Engineer: This site on the IstB-like ATP-binding protein from Actinomycetota mixes greasy side chains with charged ones and exposed backbone. How does a small helical binder cover the first kind while satisfying the others?

The target is MIAGLDAGNYLEQRLNVVFQGATGSGKSHLLCALVKSACRARYRAVYVRMPDLAEQVTVASNKPGGVPKLVRKYATYNLLAIDEWLVDKPDELFKRFLLELMELRYDTVSTAFATQLATKEWHRQLGGDTIADTILDRIVHNAIWINTGEYNMRQRHGQAMLDN

The starting 65-residue minibinder is NSSSERRKKLRKLILIAIILLLFLDFDPEEEKEFREEVREPAKKGNVEAAQKVIEKFVKKFAKKQ

Predicted complex (target, then binder):
């Protein structure tokens, strides 16, 4: 047996997981597997697509106290799995939501992400400002990165980066 | 300390590997191959080698999809 393998044990380590790869590389299945495993171990776990989360934030902003309540909802899950991470650039409201959410989750619970974007693209996609830097610091410091597919082949021929 | 952080990362990588085995429908031969390949890096605490094995099998899954 691979020693110490226990589906619930990784949640107790409070690490983040990032599945990174091309469309169709199995990322959503991997996120669903993590969520299912966490639920079987009796942890509170949820899966959400980033565009749907952004819509929830917009709707919540139309009610007094709605956005803080939404932050608290997602801050308390032992595992939050966010699919389609940064598929769209977040607007300022959503960036502030993400900042508060990631600060509350930092070093207390585990967050999983699925994205096509290489790490170097995250800062720019988040707007390239101090808020973006802070969000990134809360995610990547304790993250395990899993490559789920091949690099974007179109970028090989016209781009600077083909090596490690 | 750096050694403690690497061991935490290795434990989480192996845990993710178990989840992958349970939910990704590898056939028995692929499962055996994965377990054999991940065993040595995991035993030695070689995080980088363990991660490469995990990524190899994740990519095999992606090609089958």
């Amino acid at each position: 047996m691979i020693a110490g393998l226990d589906a619930g044990n990784y949640l107790e380590q409070r690490l983040n997981v990032v599945f990174q790869g091309a469309t169709g590389s199995g990322k959503s299945h991997l996120l669903c597997a993590l969520v299912k495993s966490a639920c079987r171990a009796r942890y509170r776990a949820v899966y959400v697509r980033m565009p749907d989360l952004a819509e929830q934030v917009t709707v919540a902003s139309n009610k007094p106290g709605g956005v803080p309540k939404l932050v608290r909802k997602y801050a308390t899950y032992n595992l939050l799995a966010i699919d389609e991470w940064l598929v769209d650039k977040p607007d300022e409201l959503f960036k502030r939501f993400l900042l508060e959410l990631m600060e509350l989750r930092y070093d207390t619970v585990s967050t999983a992400f699925a994205t096509q974007l290489a790490t170097k693209e995250w800062h720019r996609q988040l707007g390239g400002d101090t808020i973006a830097d802070t969000i990134l610091d809360r995610i990547v410091h304790n993250a395990i990165w899993i490559n789920t597919g091949e690099y974007n082949m179109r970028q090989r021929h016209g781009q600077a980066m083909l090596d490690n | 300390n750096s050694s403690s952080e690497r061991r935490k990362k290795l434990r989480k990588l192996i845990l993710i590997a178990i989840i992958l085995l349970l939910f990704l429908d590898f056939d028995p031969e692929e499962e055996k191959e994965f377990r054999e390949e991940v065993r040595e890096p995991a035993k030695k605490g070689n995080v980088e080698a363990a991660q490469k094995v995990i990524e190899k099998f994740v990519k095999k899954f992606a090609k089958k999809q």

Analyst: Every structure and outcome here comes from computational prediction, not measurement. The binder's first helix lies across target Y10, L15, A33, L34 and I144. Its third helix follows target residues 145 to 149 and reaches G26 and H29.

Engineer: What happens with the binder changes K12F, L22E, F23Y and E55Q?

Analyst: Computed binding goes up sharply, and this mutant becomes the best design so far. In the first helix, F12 trades the lysine's contact with target Y10 for N16 and V17, plausibly filling a partly nonpolar patch better. Y23 still rests on target A33, K36 and S37, and its hydroxyl allows a hydrogen bond to R40. Q55 keeps the glutamate's bond to the target's N147 backbone, while E22 has no steady partner. The four changes share the credit.

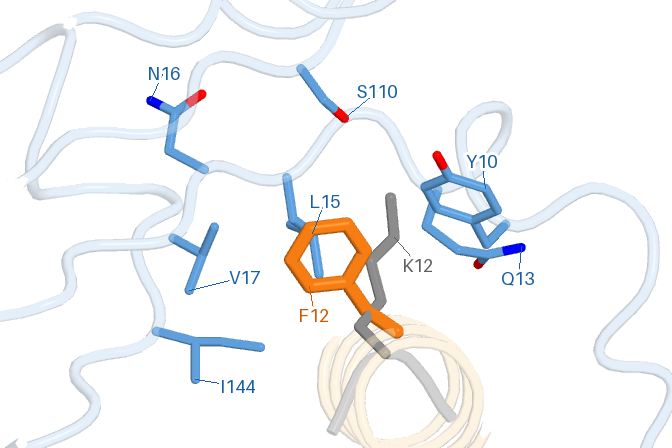
K12F near target Q13, L15, V17 and I144, with the old side chain gray, the new one orange and target residues blue. Only one of the repeated predictions is pictured each time, with dashes for its possible hydrogen bonds; the text counts only contacts that most of the models share.

Engineer: On that design, what about F12L, I19V, K43E and K59Q?

Analyst: This is a poorer predicted binder, so it is set aside. L12 touches target Y10 but gives up Q13 and N16, suggesting that leucine covers the patch less well. V19 keeps the isoleucine's partners, Q59 adds hydrogen bonds to target N147, and position 43 stays clear of the interface.

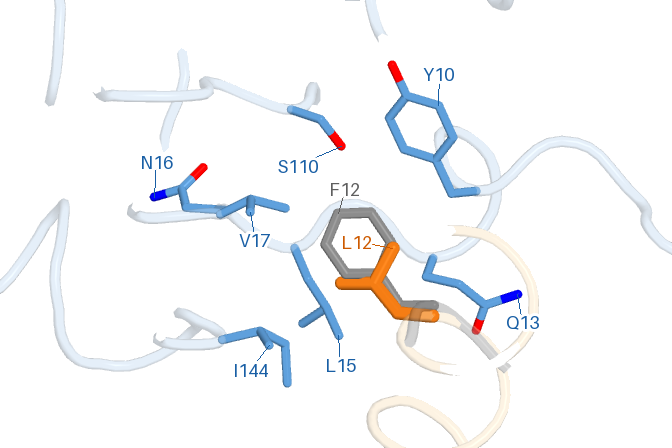
F12L beside target Y10, Q13, L15, N16 and I144.

Engineer: And R11W, L20A, Y23L and L24W?

Analyst: Computed binding falls steeply, and no reliable pose emerges. Previously, R11 lay against target Q13, Y23 bonded to R40, and L20 and L24 grazed L30. Losing the tyrosine's bond or accommodating two bulky tryptophans could be responsible.

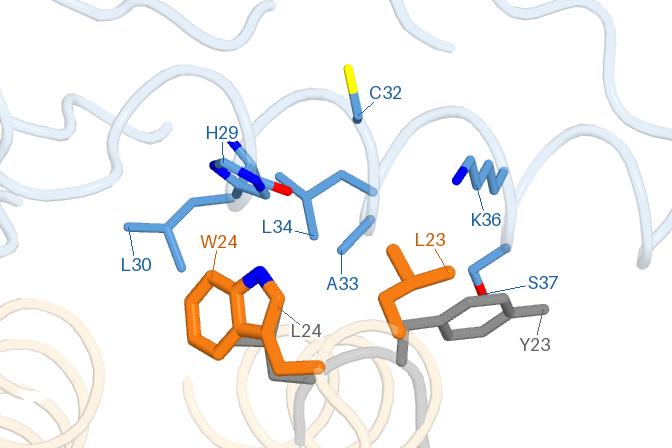
Y23L and L24W, laid onto the earlier pose, near target H29, L30, A33 and K36.

Engineer: How does I18A with A62V fare?

Analyst: It is a better predicted binder and becomes the best design so far. Position 18 only brushes the target with either residue. At the end of the third helix, A62 touched target S25, whereas V62 meets G26 and T148, perhaps fitting those loops and turns more snugly. Binder L24 also settles against target H29 and A33. Neither change is tested alone.

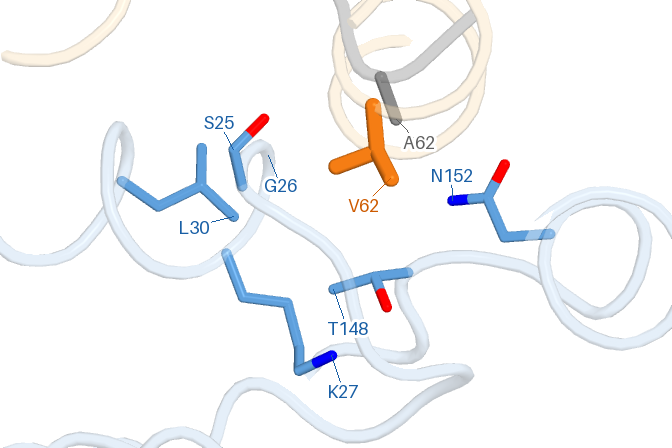
A62V among target S25, G26 and T148.

Engineer: Next come I19V, D25K and K63A.

Analyst: Computed binding goes up, and all three are carried forward. The smaller V19 loses target A7 but holds Y10, A33, L34 and S37. Nearby, binder I16 exchanges target V17 for Y10 and L34, and E22 forms a salt bridge with target R40. Loop position 25 makes no lasting contact, and A63 only skims target R154. The first helix may sit better, but I19V also appeared in a losing mutant, so its own effect is unclear.

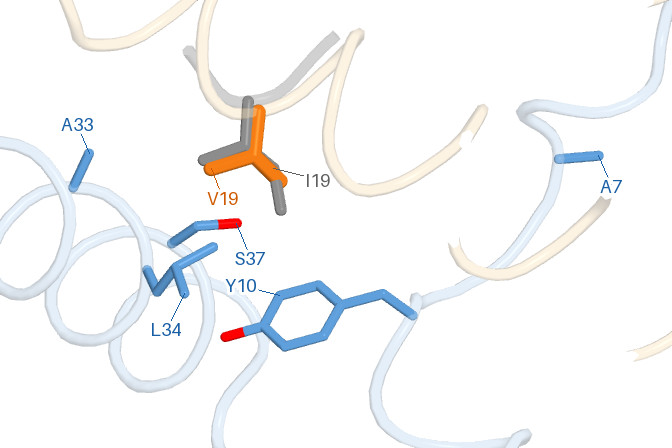
I19V facing target Y10, A33, L34 and S37.

Engineer: What does F12L do alongside I54A?

Analyst: Predicted binding drops a long way. L12 keeps target Y10, L15 and I144 but loses Q13, N16 and V17, and binder K8 and R11 let go of Q13 too. A54 loses a faint contact with target I146. Both mutants carrying F12L decline, which points toward the ring, though shrinking I54 could also loosen the binder's own packing.

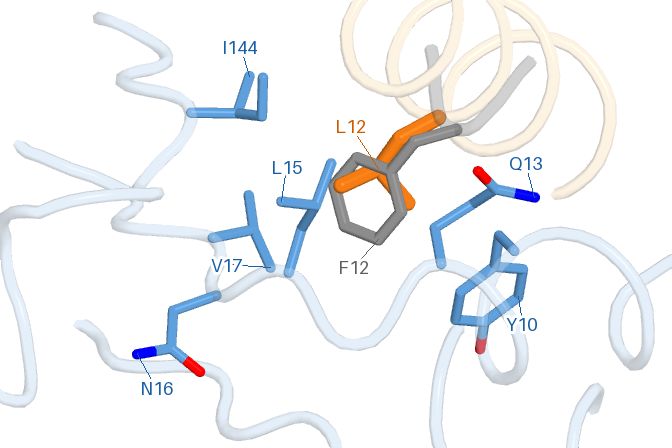
F12L with target Y10, Q13, L15, N16, V17 and I144.

Engineer: Suppose the changes are K59Q and K60I.

Analyst: Computed binding is essentially unchanged, so the best design so far stays. Q59 hydrogen-bonds to the backbone and side chain of target N147, where lysine simply lay alongside. Position 60 engages nothing either way. New hydrogen bonds at an exposed site may merely replace bonds to water.

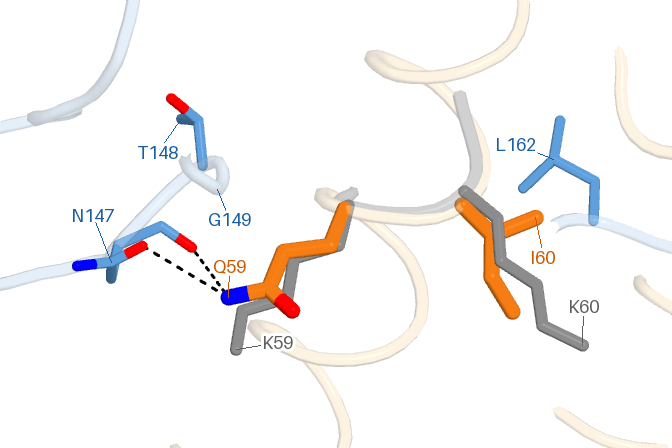
K59Q and K60I near target N147, T148 and G149.

Engineer: What about L15R, E22M, Y23T and L24F?

Analyst: That mutant is a much poorer predicted binder. Binder L15 nestled against target D6, G8, N9 and Y10; arginine keeps only Y10 and bonds to S37. M22 loses the salt bridge to target R40, and the short T23 reaches only A33, so both links to R40 vanish. F24 moves from target H29 and A33 to L30. Several losses probably add up.

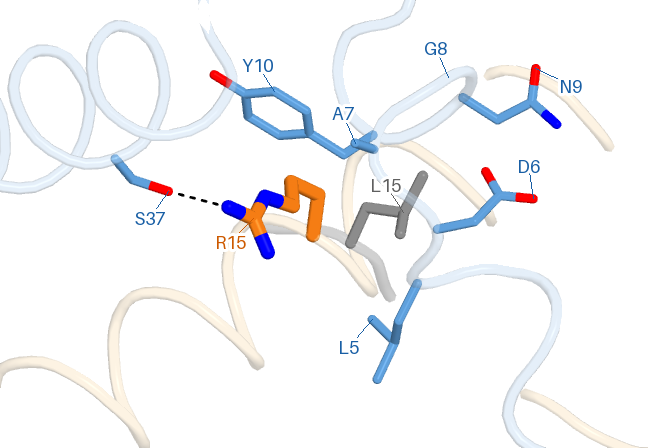
L15R near target D6, G8, N9, Y10 and S37.

Engineer: And F12Q, L20D and V58I?

Analyst: Computed binding goes down heavily, leaving no trustworthy pose. Glutamine removes the ring that spanned target Y10 to I144, and aspartate puts a charge where L20 grazed the nonpolar L30 and A33. Either seems costlier than adding one carbon to V58, which rested on target L30, I146 and T148.

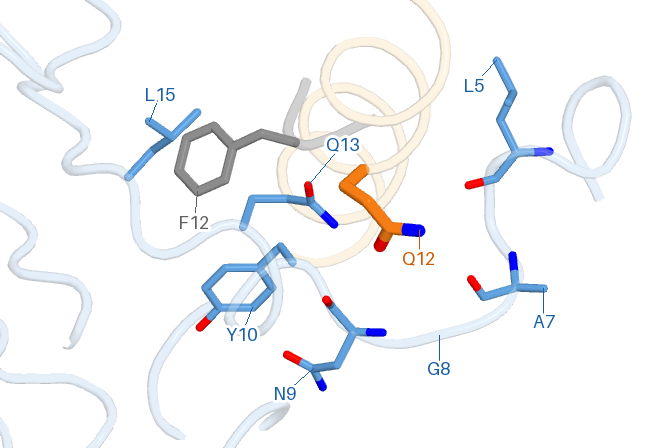
F12Q, laid onto the earlier pose, near target Y10, Q13 and L15.

Engineer: How about K8R with Q51K?

Analyst: Predicted binding holds about level, and neither is kept. R8 retains the lysine's bond to the target's Q13 backbone, adding one to the R14 backbone and a salt bridge with D107. K51 bonds to the target's W145 backbone just as glutamine did. These positions seem to accept more than one long polar residue.

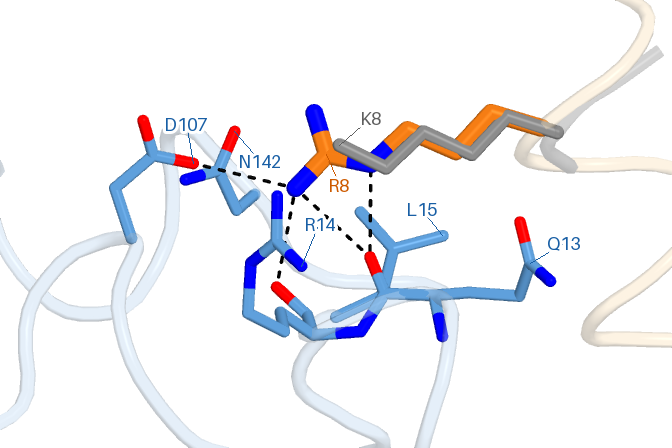
K8R beside target Q13, R14, L15 and D107.

Engineer: What follows from L13E, Y23R, K59E and F61L?

Analyst: A far poorer predicted binder, with a shifted pose. R23 places positive charge near target K36 and R40, where tyrosine made a hydrogen bond, so repulsion is likely. E13 sets a carboxylate against the nonpolar target I144. In the third helix, E59 loses target N147 through G149, and L61 loses H29 and L30.

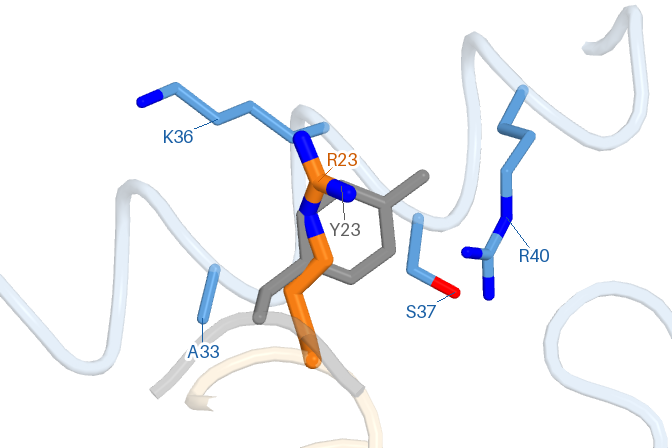
Y23R next to target A33, K36, S37 and R40.

Engineer: Then R11K, Q55F and F61Y?

Analyst: Computed binding goes down, and the pose moves. K11 gives up the arginine's salt bridge with target E12 and its bond to the A7 backbone. F55 finds a greasy patch at target F19, L30 and I146 but cannot make the glutamine's bond to the N147 backbone. Y61 keeps target H29 and loses L30. The new packing apparently fails to repay what is lost.

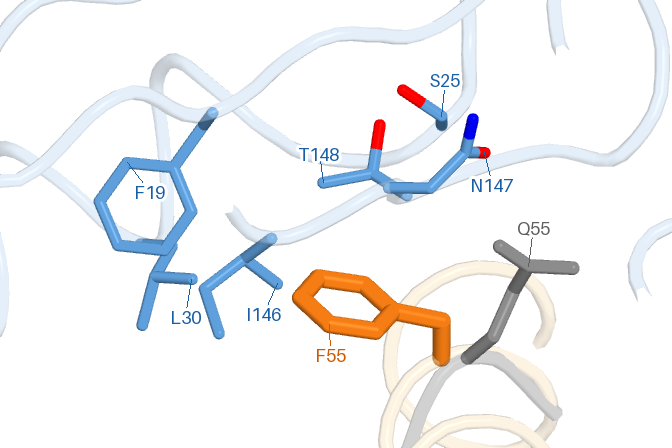
Q55F, with the old binder laid onto the new pose, near target F19, L30, I146 and N147.

Engineer: What about I16W and F61L?

Analyst: Predicted binding is much weaker, with no dependable placement. I16 sat against target Y10 and L34, where tryptophan may be too large. Leucine also replaces the ring that covered target H29 and L30, so both changes are suspects.

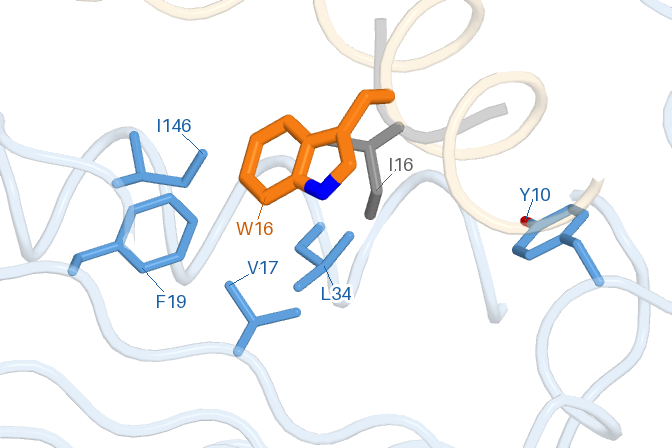
I16W near target Y10, V17, F19 and L34.

Engineer: And I14F, Y23F, V38Y and K64D?

Analyst: Computed binding declines steeply. F23 touches the same target residues as tyrosine but has no hydroxyl to bond with R40. F14 only brushes target I2 and L5, which isoleucine pressed against, and Y38, in the second helix, loses I2. D64 drops a backbone bond to target R154. The hydroxyl may matter, but so may the loosened hold on the target's N-terminus.

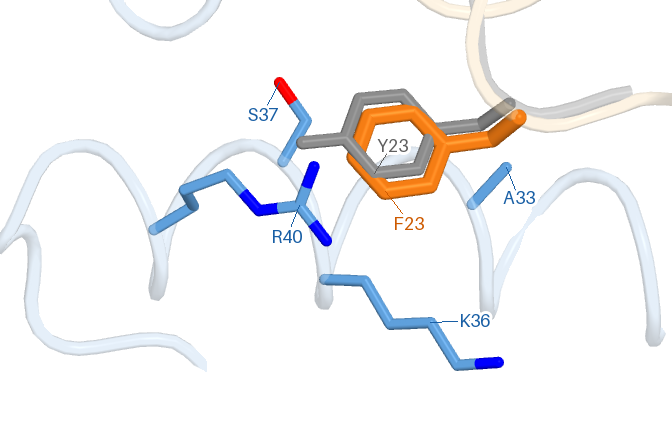
Y23F against target A33, K36, S37 and R40.

Engineer: How do I14N, L15I, A18N and R39M fare?

Analyst: They make a considerably poorer predicted binder. The polar N14 keeps target L5 but loses I2. I15 retains only target Y10, giving up D6, G8 and N9, which suggests that leucine's shape matters as well as its greasiness. N18 barely reaches the target, and position 39 has no regular partner before or after.

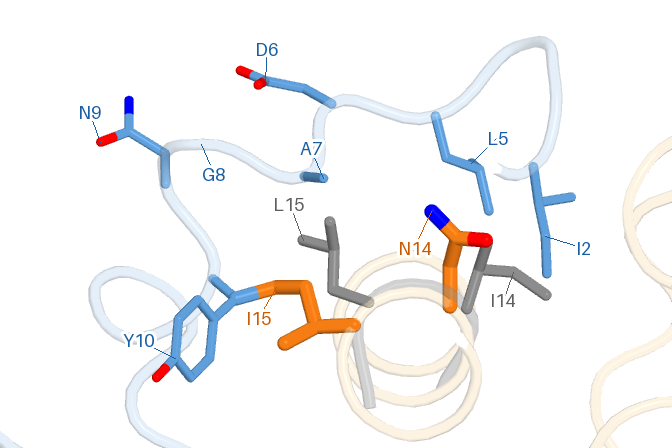
L15I and I14N near target I2, L5, D6, N9 and Y10.

Engineer: What about K9V, I16H and Y23W?

Analyst: Computed binding plunges, and the pose becomes too uncertain to read. Valine shortens a side chain that reached target I144, histidine brings polarity to the contact with Y10 and L34, and tryptophan removes the hydroxyl available to R40. Their effects cannot be separated.

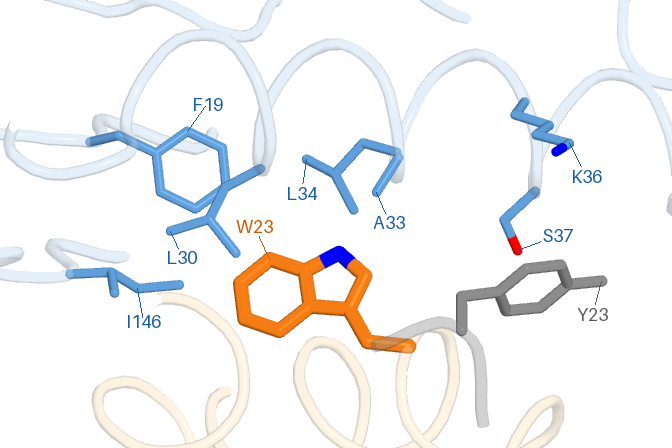
Y23W near target L30, A33, K36 and S37.

Engineer: Which design is best overall?

Analyst: The one carrying K12F, I18A, I19V, L22E, F23Y, D25K, E55Q, A62V and K63A. It is a far better predicted binder than the start, with a confidently modelled interface.

Its sequence is NSSSERRKKLRFLILIAAVLLEYLKFDPEEEKEFREEVREPAKKGNVEAAQKVIQKFVKKFVAKQ

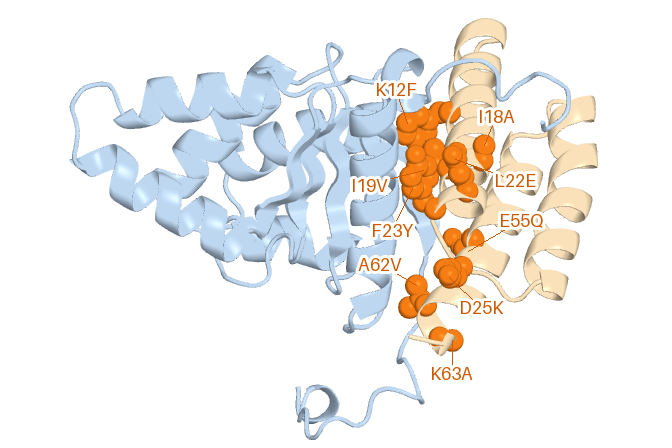
The final complex, with the target pale blue, the binder pale orange and side chains differing from the start as orange spheres.

Engineer: So what does this target want from a binder?

Analyst: The predictions favor a nonpolar first-helix face with polar partners at its edges, though the changes come in groups and each preference is an inference. That means phenylalanine at binder position 12 over target L15, V17 and I144, isoleucine at 14 for I2 and L5, leucine at 15 for the loop leading into Y10, and compact aliphatic residues at 16 and 19 for Y10 and L34. At the edges, binder R11 pairs with target E12, while E22 and Y23 engage target R40.

On the third helix, they favor hydrogen-bonding side chains at 51 and 55 for the target's W145 and N147 backbone, valines at 58 and 62, and phenylalanine at 61 over target H29 and L30. Positions 8, 51 and 59 appear to tolerate some polar swaps.

They disfavor positive charge at 23 beside target K36 and R40, acids against the nonpolar patches, large or polar rings at 16, and giving up the aromatic rings at 12, 23 and 61.